# Side-chain swaps in a minibinder against a DUF1844 domain-containing protein

The target was a DUF1844 domain-containing protein from an Acidobacteriota bacterium.

Target sequence: MDTQDQNGISFASFVLSLATTTAVHFGDIPDPNTGKRGEPDLAAAGHIIELIAMLQEKTRGNLSSPEEKLLDDLLYELRLRFVQAQQGDRRIVEP

Starting binder sequence: SRRDALLRLFRLFHIAFQIGQRLMEEAVRRAEAGESDDDIERLLRRAERLMSTIHDVFIEEFERILRQ

Predicted complex (target, then binder):
């Protein structure tokens, strides 16, 4: 289900907004509305990662090359960050 | 409007690039701590890959808006 052209939002922009919200929930970047980093909320971060994964599956075969790479790369990095966060360590996890 | 769409795009991508910047900042910290060149290089490649992917999407979205 595409929301392109009606609201000026594209699939890639939607995915990126989910990824930035996930990063805000990790406490990794400031909340763009307040300008401040909040306390980590790993349940919220994990939930959004699952939403991004569902979007990747539902759009399989319907994405441009940059859109496919975006989903692959974002999910890879967000999942590694989630594992790191579950261990109580904010250091970047390596594969 | 096109102006509004471009402003939203620029604001979103400014924030999105910070995700990759975190990986680069960690690579700097590991270099300062004397960690192996191989570990630092792998982390920098991850950061570059992510930021390059975000950049490619930015260009595609920018051109799409200009065609409208």
């Amino acid at each position: 289900m595409d929301t392109q052209d009606q609201n000026g939002i594209s699939f890639a922009s939607f995915v990126l907004s989910l990824a930035t919200t996930t990063a805000v929930h990790f406490g990794d970047i400031p909340d763009p509305n307040t300008g401040k980093r909040g306390e980590p909320d790993l349940a919220a971060a994990g939930h959004i990662i699952e939403l991004i994964a569902m979007l990747q599956e539902k759009t399989r075969g319907n994405l441009s090359s940059p859109e496919e790479k975006l989903l692959d790369d974002l999910l890879y990095e967000l999942r590694l960050r989630f594992v790191q966060a579950q261990q109580g360590d904010r250091r970047i996890v390596e594969p | 409007s096109r102006r509004d769409a471009l402003l939203r795009l620029f604001r979103l991508f400014h924030i999105a690039f910070q995700i990759g910047q975190r990986l680069m900042e960690e690579a700097v910290r590991r270099a300062e701590a004397g960690e192996s060149d191989d570990d630092i290089e792998r982390l920098l490649r991850r950061a570059e890959r992510l930021m390059s992917t975000i950049h490619d999407v930015f260009i595609e979205e920018f051109e799409r808006i200009l065609r409208q």

All structures and effects on binding described here were predicted computationally, and none was measured.

## Step 1: R22→Y/E26→I

The binder swaps R22→Y/E26→I were predicted to be very harmful. R22 had formed a salt bridge with target D28 and a hydrogen bond to the backbone of target R90, and both original residues had rested against target I92. Tyrosine could not preserve the charge pair, but with no reliable pose for the variant, the cause remained open.

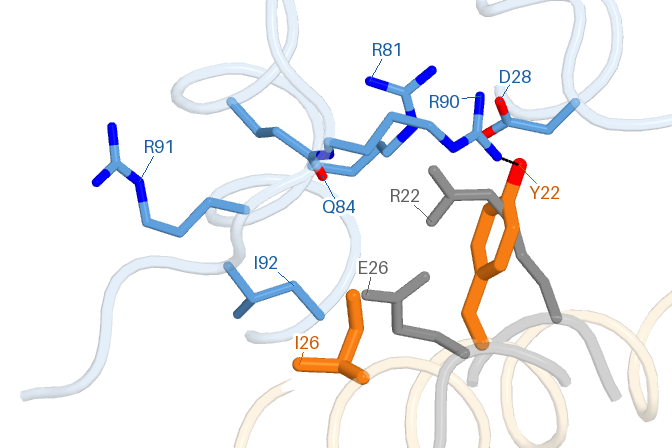
R22→Y/E26→I near target D28, R90 and I92, with old side chains in gray, new ones in orange and target residues in blue. In every panel, a dashed line is a polar contact in that particular model; a bond that most other predictions lack is treated as absent in the text.

## Step 2: E26→K/R30→P

E26→K/R30→P was also predicted to be severely harmful, leaving no dependable placement. Binder R30 had paired with target E94 and hydrogen-bonded to the backbone of target I92. Proline removed that charge and may have distorted the first helix, while lysine reversed the charge at position 26.

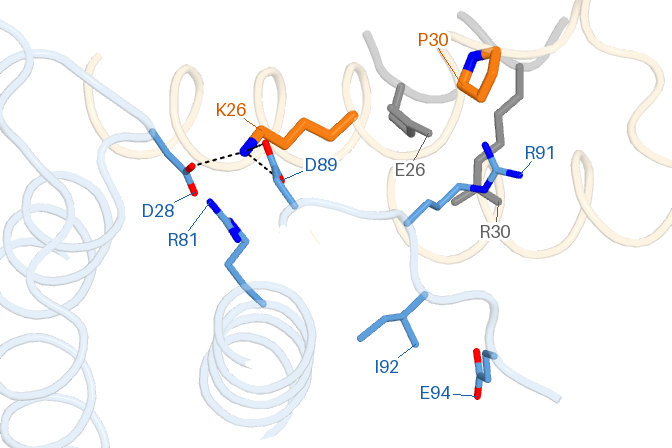
E26→K/R30→P beside target R91, I92 and E94.

## Step 3: L12→I/R46→H

The prediction for L12→I/R46→H was strongly harmful, and the binding arrangement became uncertain. Binder L12 had lain against target S13, L16 and S17, while R46, on the second helix, had formed a salt bridge with target E77. Shorter and mostly neutral, histidine was probably a poor substitute in that pair.

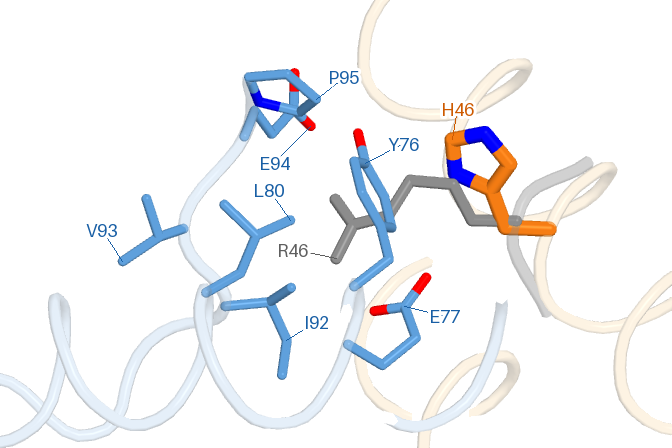
R46→H overlaid on the earlier design's pose, near target E77 and V93.

## Step 4: L12→V/I15→R

L12→V/I15→R was predicted to be helpful, and the variant became the working design. Binder V12 still touched target S13 and L16, though no longer S17. R15 kept isoleucine's packing against target T20 and P32 and added a hydrogen bond to the backbone of target P30. Arginine plausibly suited this site because its long stem could pack while its tip reached the loop, although the swaps were not tested separately.

Elsewhere, binder A16 gained contact with target L16, and binder I19 lost contact with target A23.

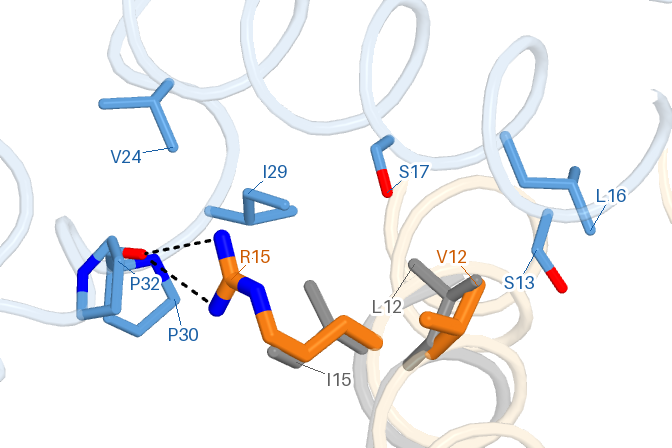
L12→V/I15→R among target S13, L16, S17, P30 and P32.

## Step 5: R46→H/T53→D

Relative to the new working design, R46→H/T53→D was predicted to be harmful. Binder H46 leaned on target Y76, giving up the salt bridge to target E77. D53 stayed against target K69, L70 and D73, but threonine's hydrogen bond to D73 gave way to an encounter between negative charges. Either change could have outweighed the packing gained by binder I19 and L50.

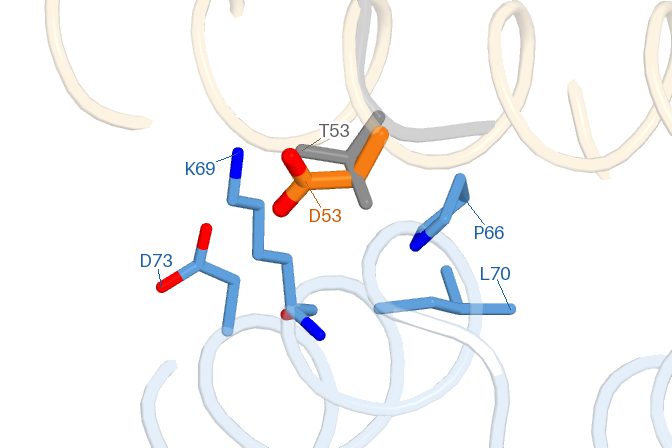
T53→D next to target K69, L70 and D73.

## Step 6: T53→K/E60→V

T53→K/E60→V came out as very harmful in the prediction, with no trustworthy pose. Lysine might have paired with target D73, but it also brought length and positive charge near target K69. Valine could not maintain the hydrogen bond from binder E60 to target S64, even though it removed a like charge near target E67.

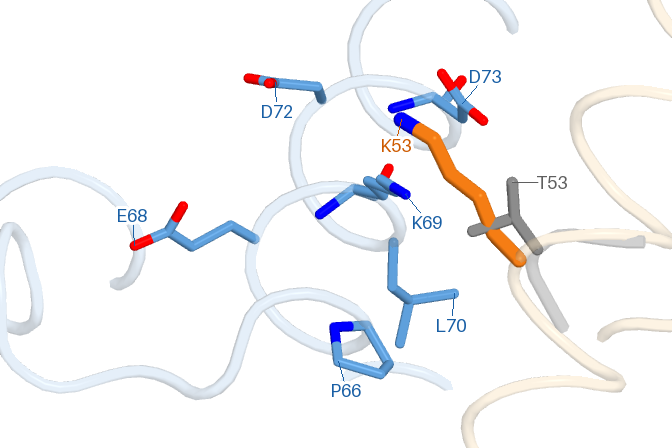
T53→K placed on the earlier design's pose, near target K69, L70 and D73.

## Step 7: A5→I/A16→Y

A strongly harmful effect was predicted for A5→I/A16→Y, and the binder could not be placed with confidence. Binder A5 had only grazed target Q6, whereas A16 had sat directly against target L16. An aromatic ring may have been too large for that space, though the isoleucine could also have contributed.

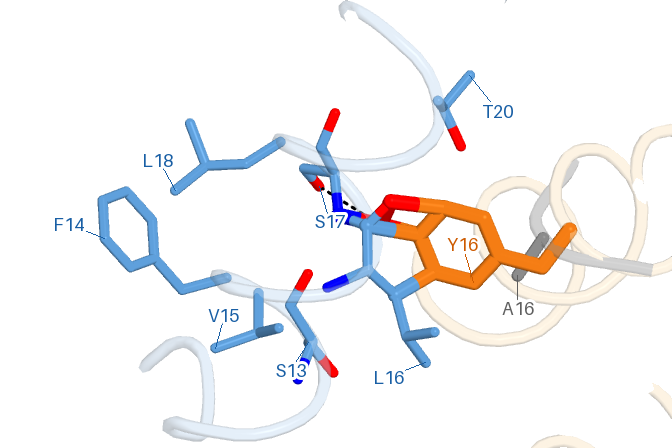
A16→Y facing target S13, L16, S17 and T20.

## Step 8: E25→R/R46→N

E25→R/R46→N was predicted to be highly harmful and yielded no credible complex. Binder E25 had paired with target R37, and binder R46 with target E77. The swaps put a positive charge opposite the target's arginine and a short, neutral amide opposite its glutamate, presumably breaking both salt bridges.

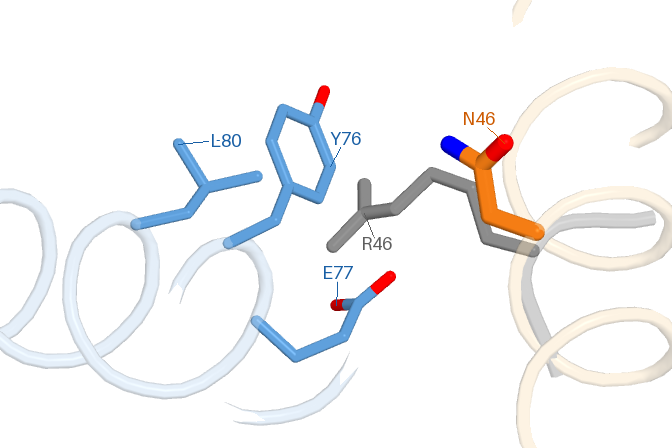
R46→N superimposed on the earlier design's pose, beside target Y76, E77 and L80.

## Step 9: E25→A/R46→T

E25→A/R46→T was likewise predicted to be very harmful, again without a settled pose. Alanine introduced no repulsion with target R37, so charge reversal was not needed for a loss of this size. Removal of the same salt bridges was the shared feature, with their separate contributions unresolved.

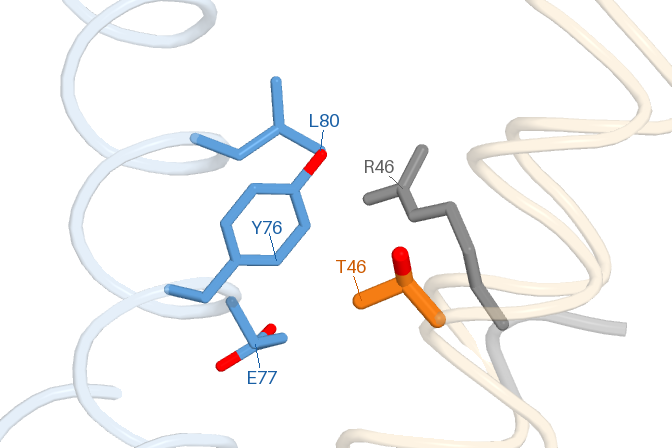
R46→T near target Y76, E77 and L80.

## Step 10: A16→H/R46→L

For A16→H/R46→L, the predicted effect was severely harmful and the pose unreliable. Histidine brought another ring to the close contact with target L16, while leucine offered no charge to target E77. Crowding and a lost salt bridge were both reasonable explanations.

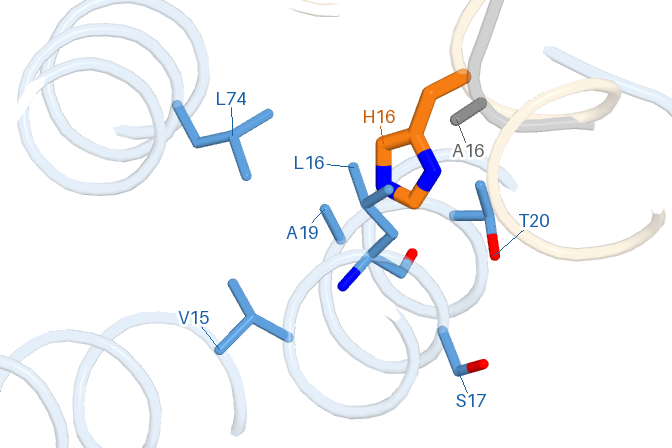
A16→H laid onto the earlier design's pose, near target L16, A19 and T20.

## Step 11: T53→Y/E60→R

T53→Y/E60→R was predicted to be very harmful, with no well-defined binding mode. Tyrosine retained a hydroxyl but carried it much farther out than threonine, probably too far for the same bond to target D73. Arginine at binder position 60 could in principle have attracted target E67, yet this did not rescue the pair.

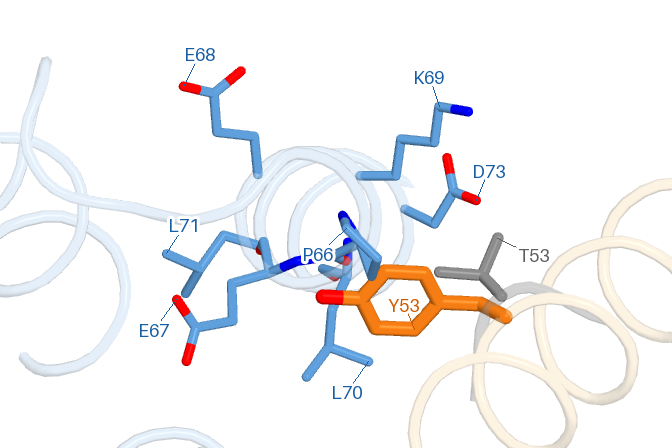
T53→Y overlaid on the earlier design's pose, among target K69, L70 and D73.

## Step 12: L23→R/R46→W

The swaps L23→R/R46→W were strongly harmful by prediction and left the placement in doubt. In the working design, binder L23 had packed against target E77, the partner of binder R46. Moving the positive charge to position 23 apparently could not compensate, although tryptophan's bulk may have obscured any benefit.

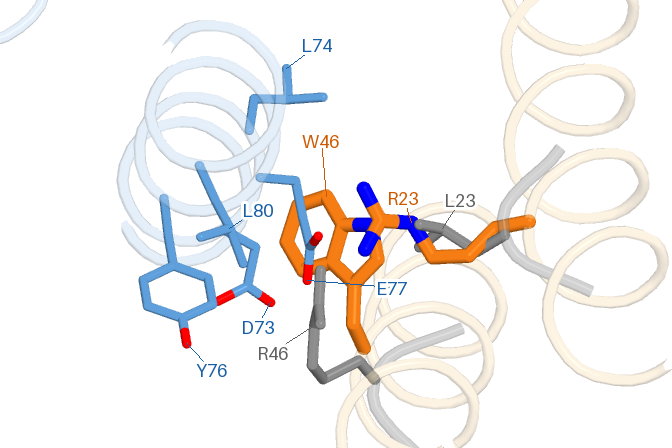
L23→R/R46→W set on the earlier design's pose, around target Y76, E77 and L80.

## Step 13: L50→K/T53→I

L50→K/T53→I was predicted to be highly harmful, and no convincing pose emerged. Both original binder residues had packed against target D73. Isoleucine kept threonine's branching but lacked its hydrogen-bonding hydroxyl, and lysine put a charge where leucine had supplied a nonpolar surface.

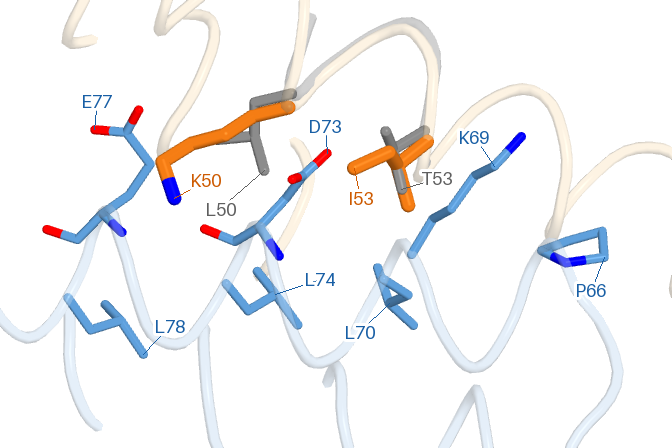
L50→K/T53→I laid onto the earlier design's pose, near target L70, D73 and L74.

## Step 14: I19→R/E60→A

The computed effect of I19→R/E60→A was very harmful, with the complex poorly defined. Binder I19 had nestled against target A19 and T20, a largely nonpolar patch likely to disfavor a long, charged side chain. Alanine at position 60 also forfeited the hydrogen bond to target S64.

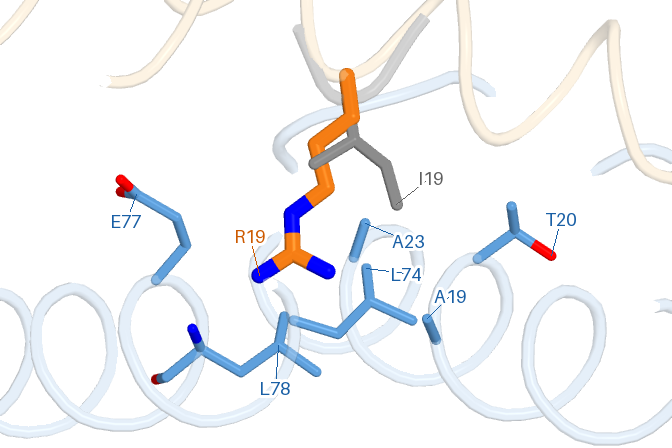
I19→R placed on the earlier design's pose, facing target A19, T20 and A23.

## Step 15: A16→G/R22→S

A16→G/R22→S was predicted to be helpful and was carried forward into the working design. Binder G16 only brushed target L16 and T20, while binder I54 gained packing on target L16 and binder R46 on target E77. S22 lost the salt bridge to target D28 but still touched that residue and formed a hydrogen bond with target R91.

Serine also removed a positive charge that had lain near target R37 and R81. Relief of this repulsion, or a closer fit allowed by glycine, could have explained the gain; neither swap was isolated.

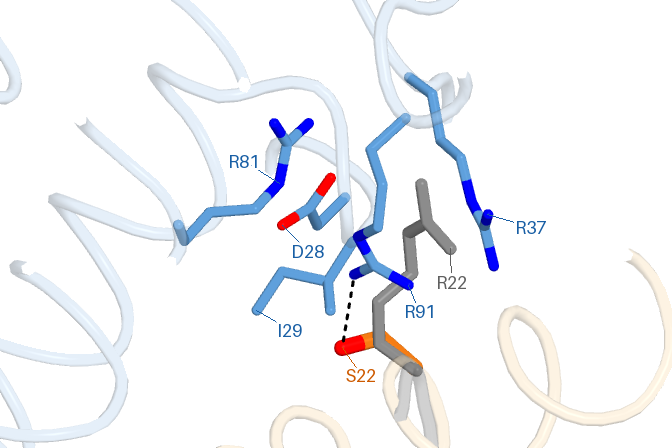
R22→S among target D28, R37, R81 and R91.

## Step 16: G16→R/E60→V

Against the updated working design, G16→R/E60→V was predicted to be severely harmful and gave no reliable pose. Like tyrosine and histidine before it, arginine may have overfilled the gap facing target L16. Binder E60, which now also packed on target P66, again lost the means to bond with target S64.

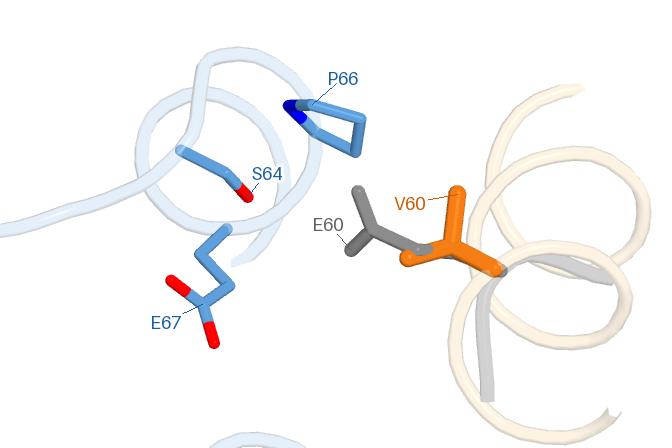
E60→V superimposed on the earlier design's pose, near target S64, P66 and E67.

## Step 17: R15→Y/L23→Q

R15→Y/L23→Q was predicted to be harmful. Binder Y15 preserved the packing on target T20 and P32 but lost the hydrogen bond to the backbone of target P30. Q23 exchanged leucine's packing on target E77 for a hydrogen bond, which apparently did not make up for what the pair had lost.

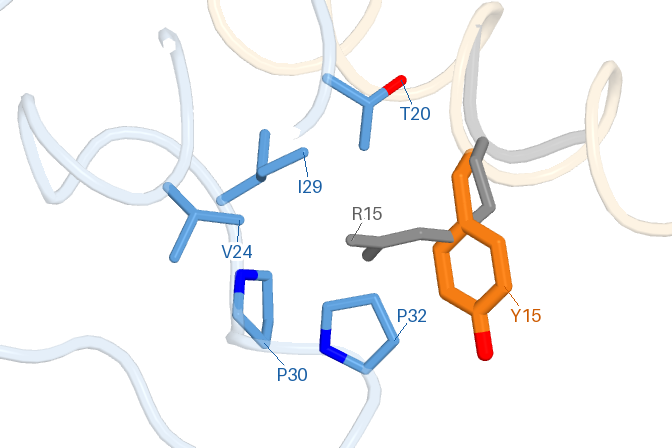
R15→Y beside target T20, P30 and P32.

## Step 18: R30→Q/L50→K

A very harmful outcome was predicted for R30→Q/L50→K, with no secure placement. Binder R30 by then only skimmed target Q84, whereas L50 packed against target D73 and L74. This recurrence with lysine suggested that position 50 needed nonpolar packing despite the nearby acids, though glutamine's part was not excluded.

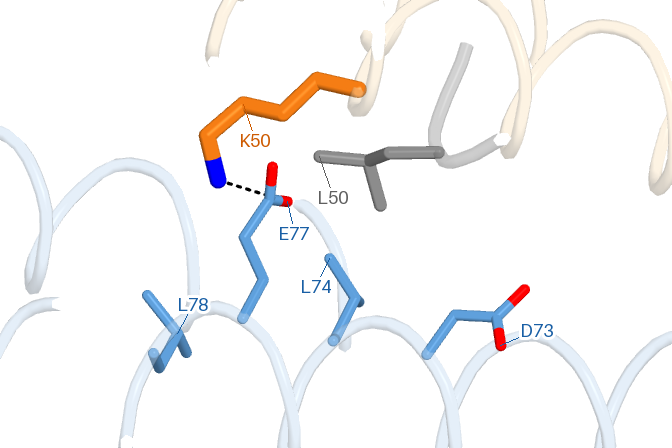
L50→K near target D73, L74 and E77.

## Step 19: R15→L/R49→E

R15→L/R49→E was predicted to be very harmful, although the binder retained a pose. L15 packed on target T20 and P32 without bonding to the backbone of target P30. Binder R49 had paired with target D73 while lying near target K69; E49 instead paired with K69 and faced a like charge at D73. The loss suggested that the D73 pairing, the P30 bond or both mattered more than the new salt bridge.

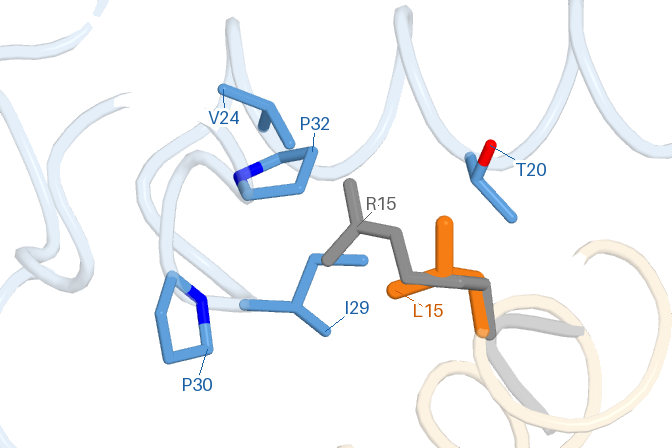
R15→L next to target T20, P30 and P32.

## The final design and the target's preferences

The best design overall came from step 15 and carried L12→V/I15→R/A16→G/R22→S. Its modelled interface was confidently placed, and it was predicted to bind better than the starting design.

Final binder sequence: SRRDALLRLFRVFHRGFQIGQSLMEEAVRRAEAGESDDDIERLLRRAERLMSTIHDVFIEEFERILRQ

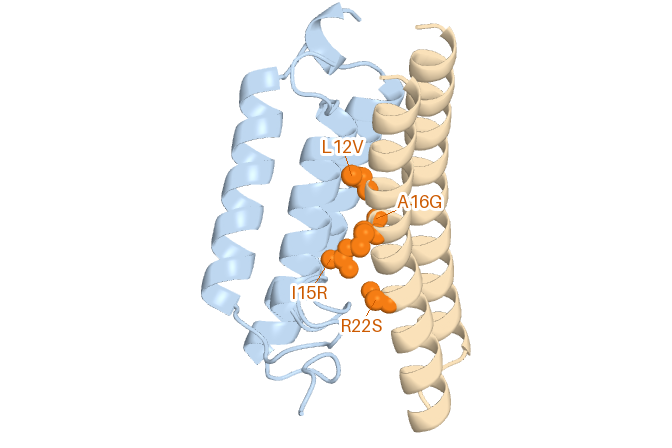
The final complex, with the target in pale blue, the binder in pale orange and side chains that differ from the start as orange spheres.

Because all swaps came in pairs, preferences at single positions remained inferences. On the binder's first helix, the predictions favored nonpolar V12, F13 and I19 against the target surface from S13 to A23, with very little bulk at position 16. They favored arginine at 15, which both packed and reached the backbone of target P30, a small polar residue at 22 between target D28 and R91, and glutamate at 25 opposite target R37.

On the second helix, they favored R46 and R49 opposite target E77 and D73, and nonpolar L50, I54 and V57 against target L74, L16 and L70, respectively. Compact T53 supplied hydrogen bonds to target K69 and D73, and E60 bonded to target S64. The predictions disfavored large side chains at binder position 16, positive charges at 19 and 50, acids at 49 and 53, and every pair of swaps that replaced R46, T53 or E60.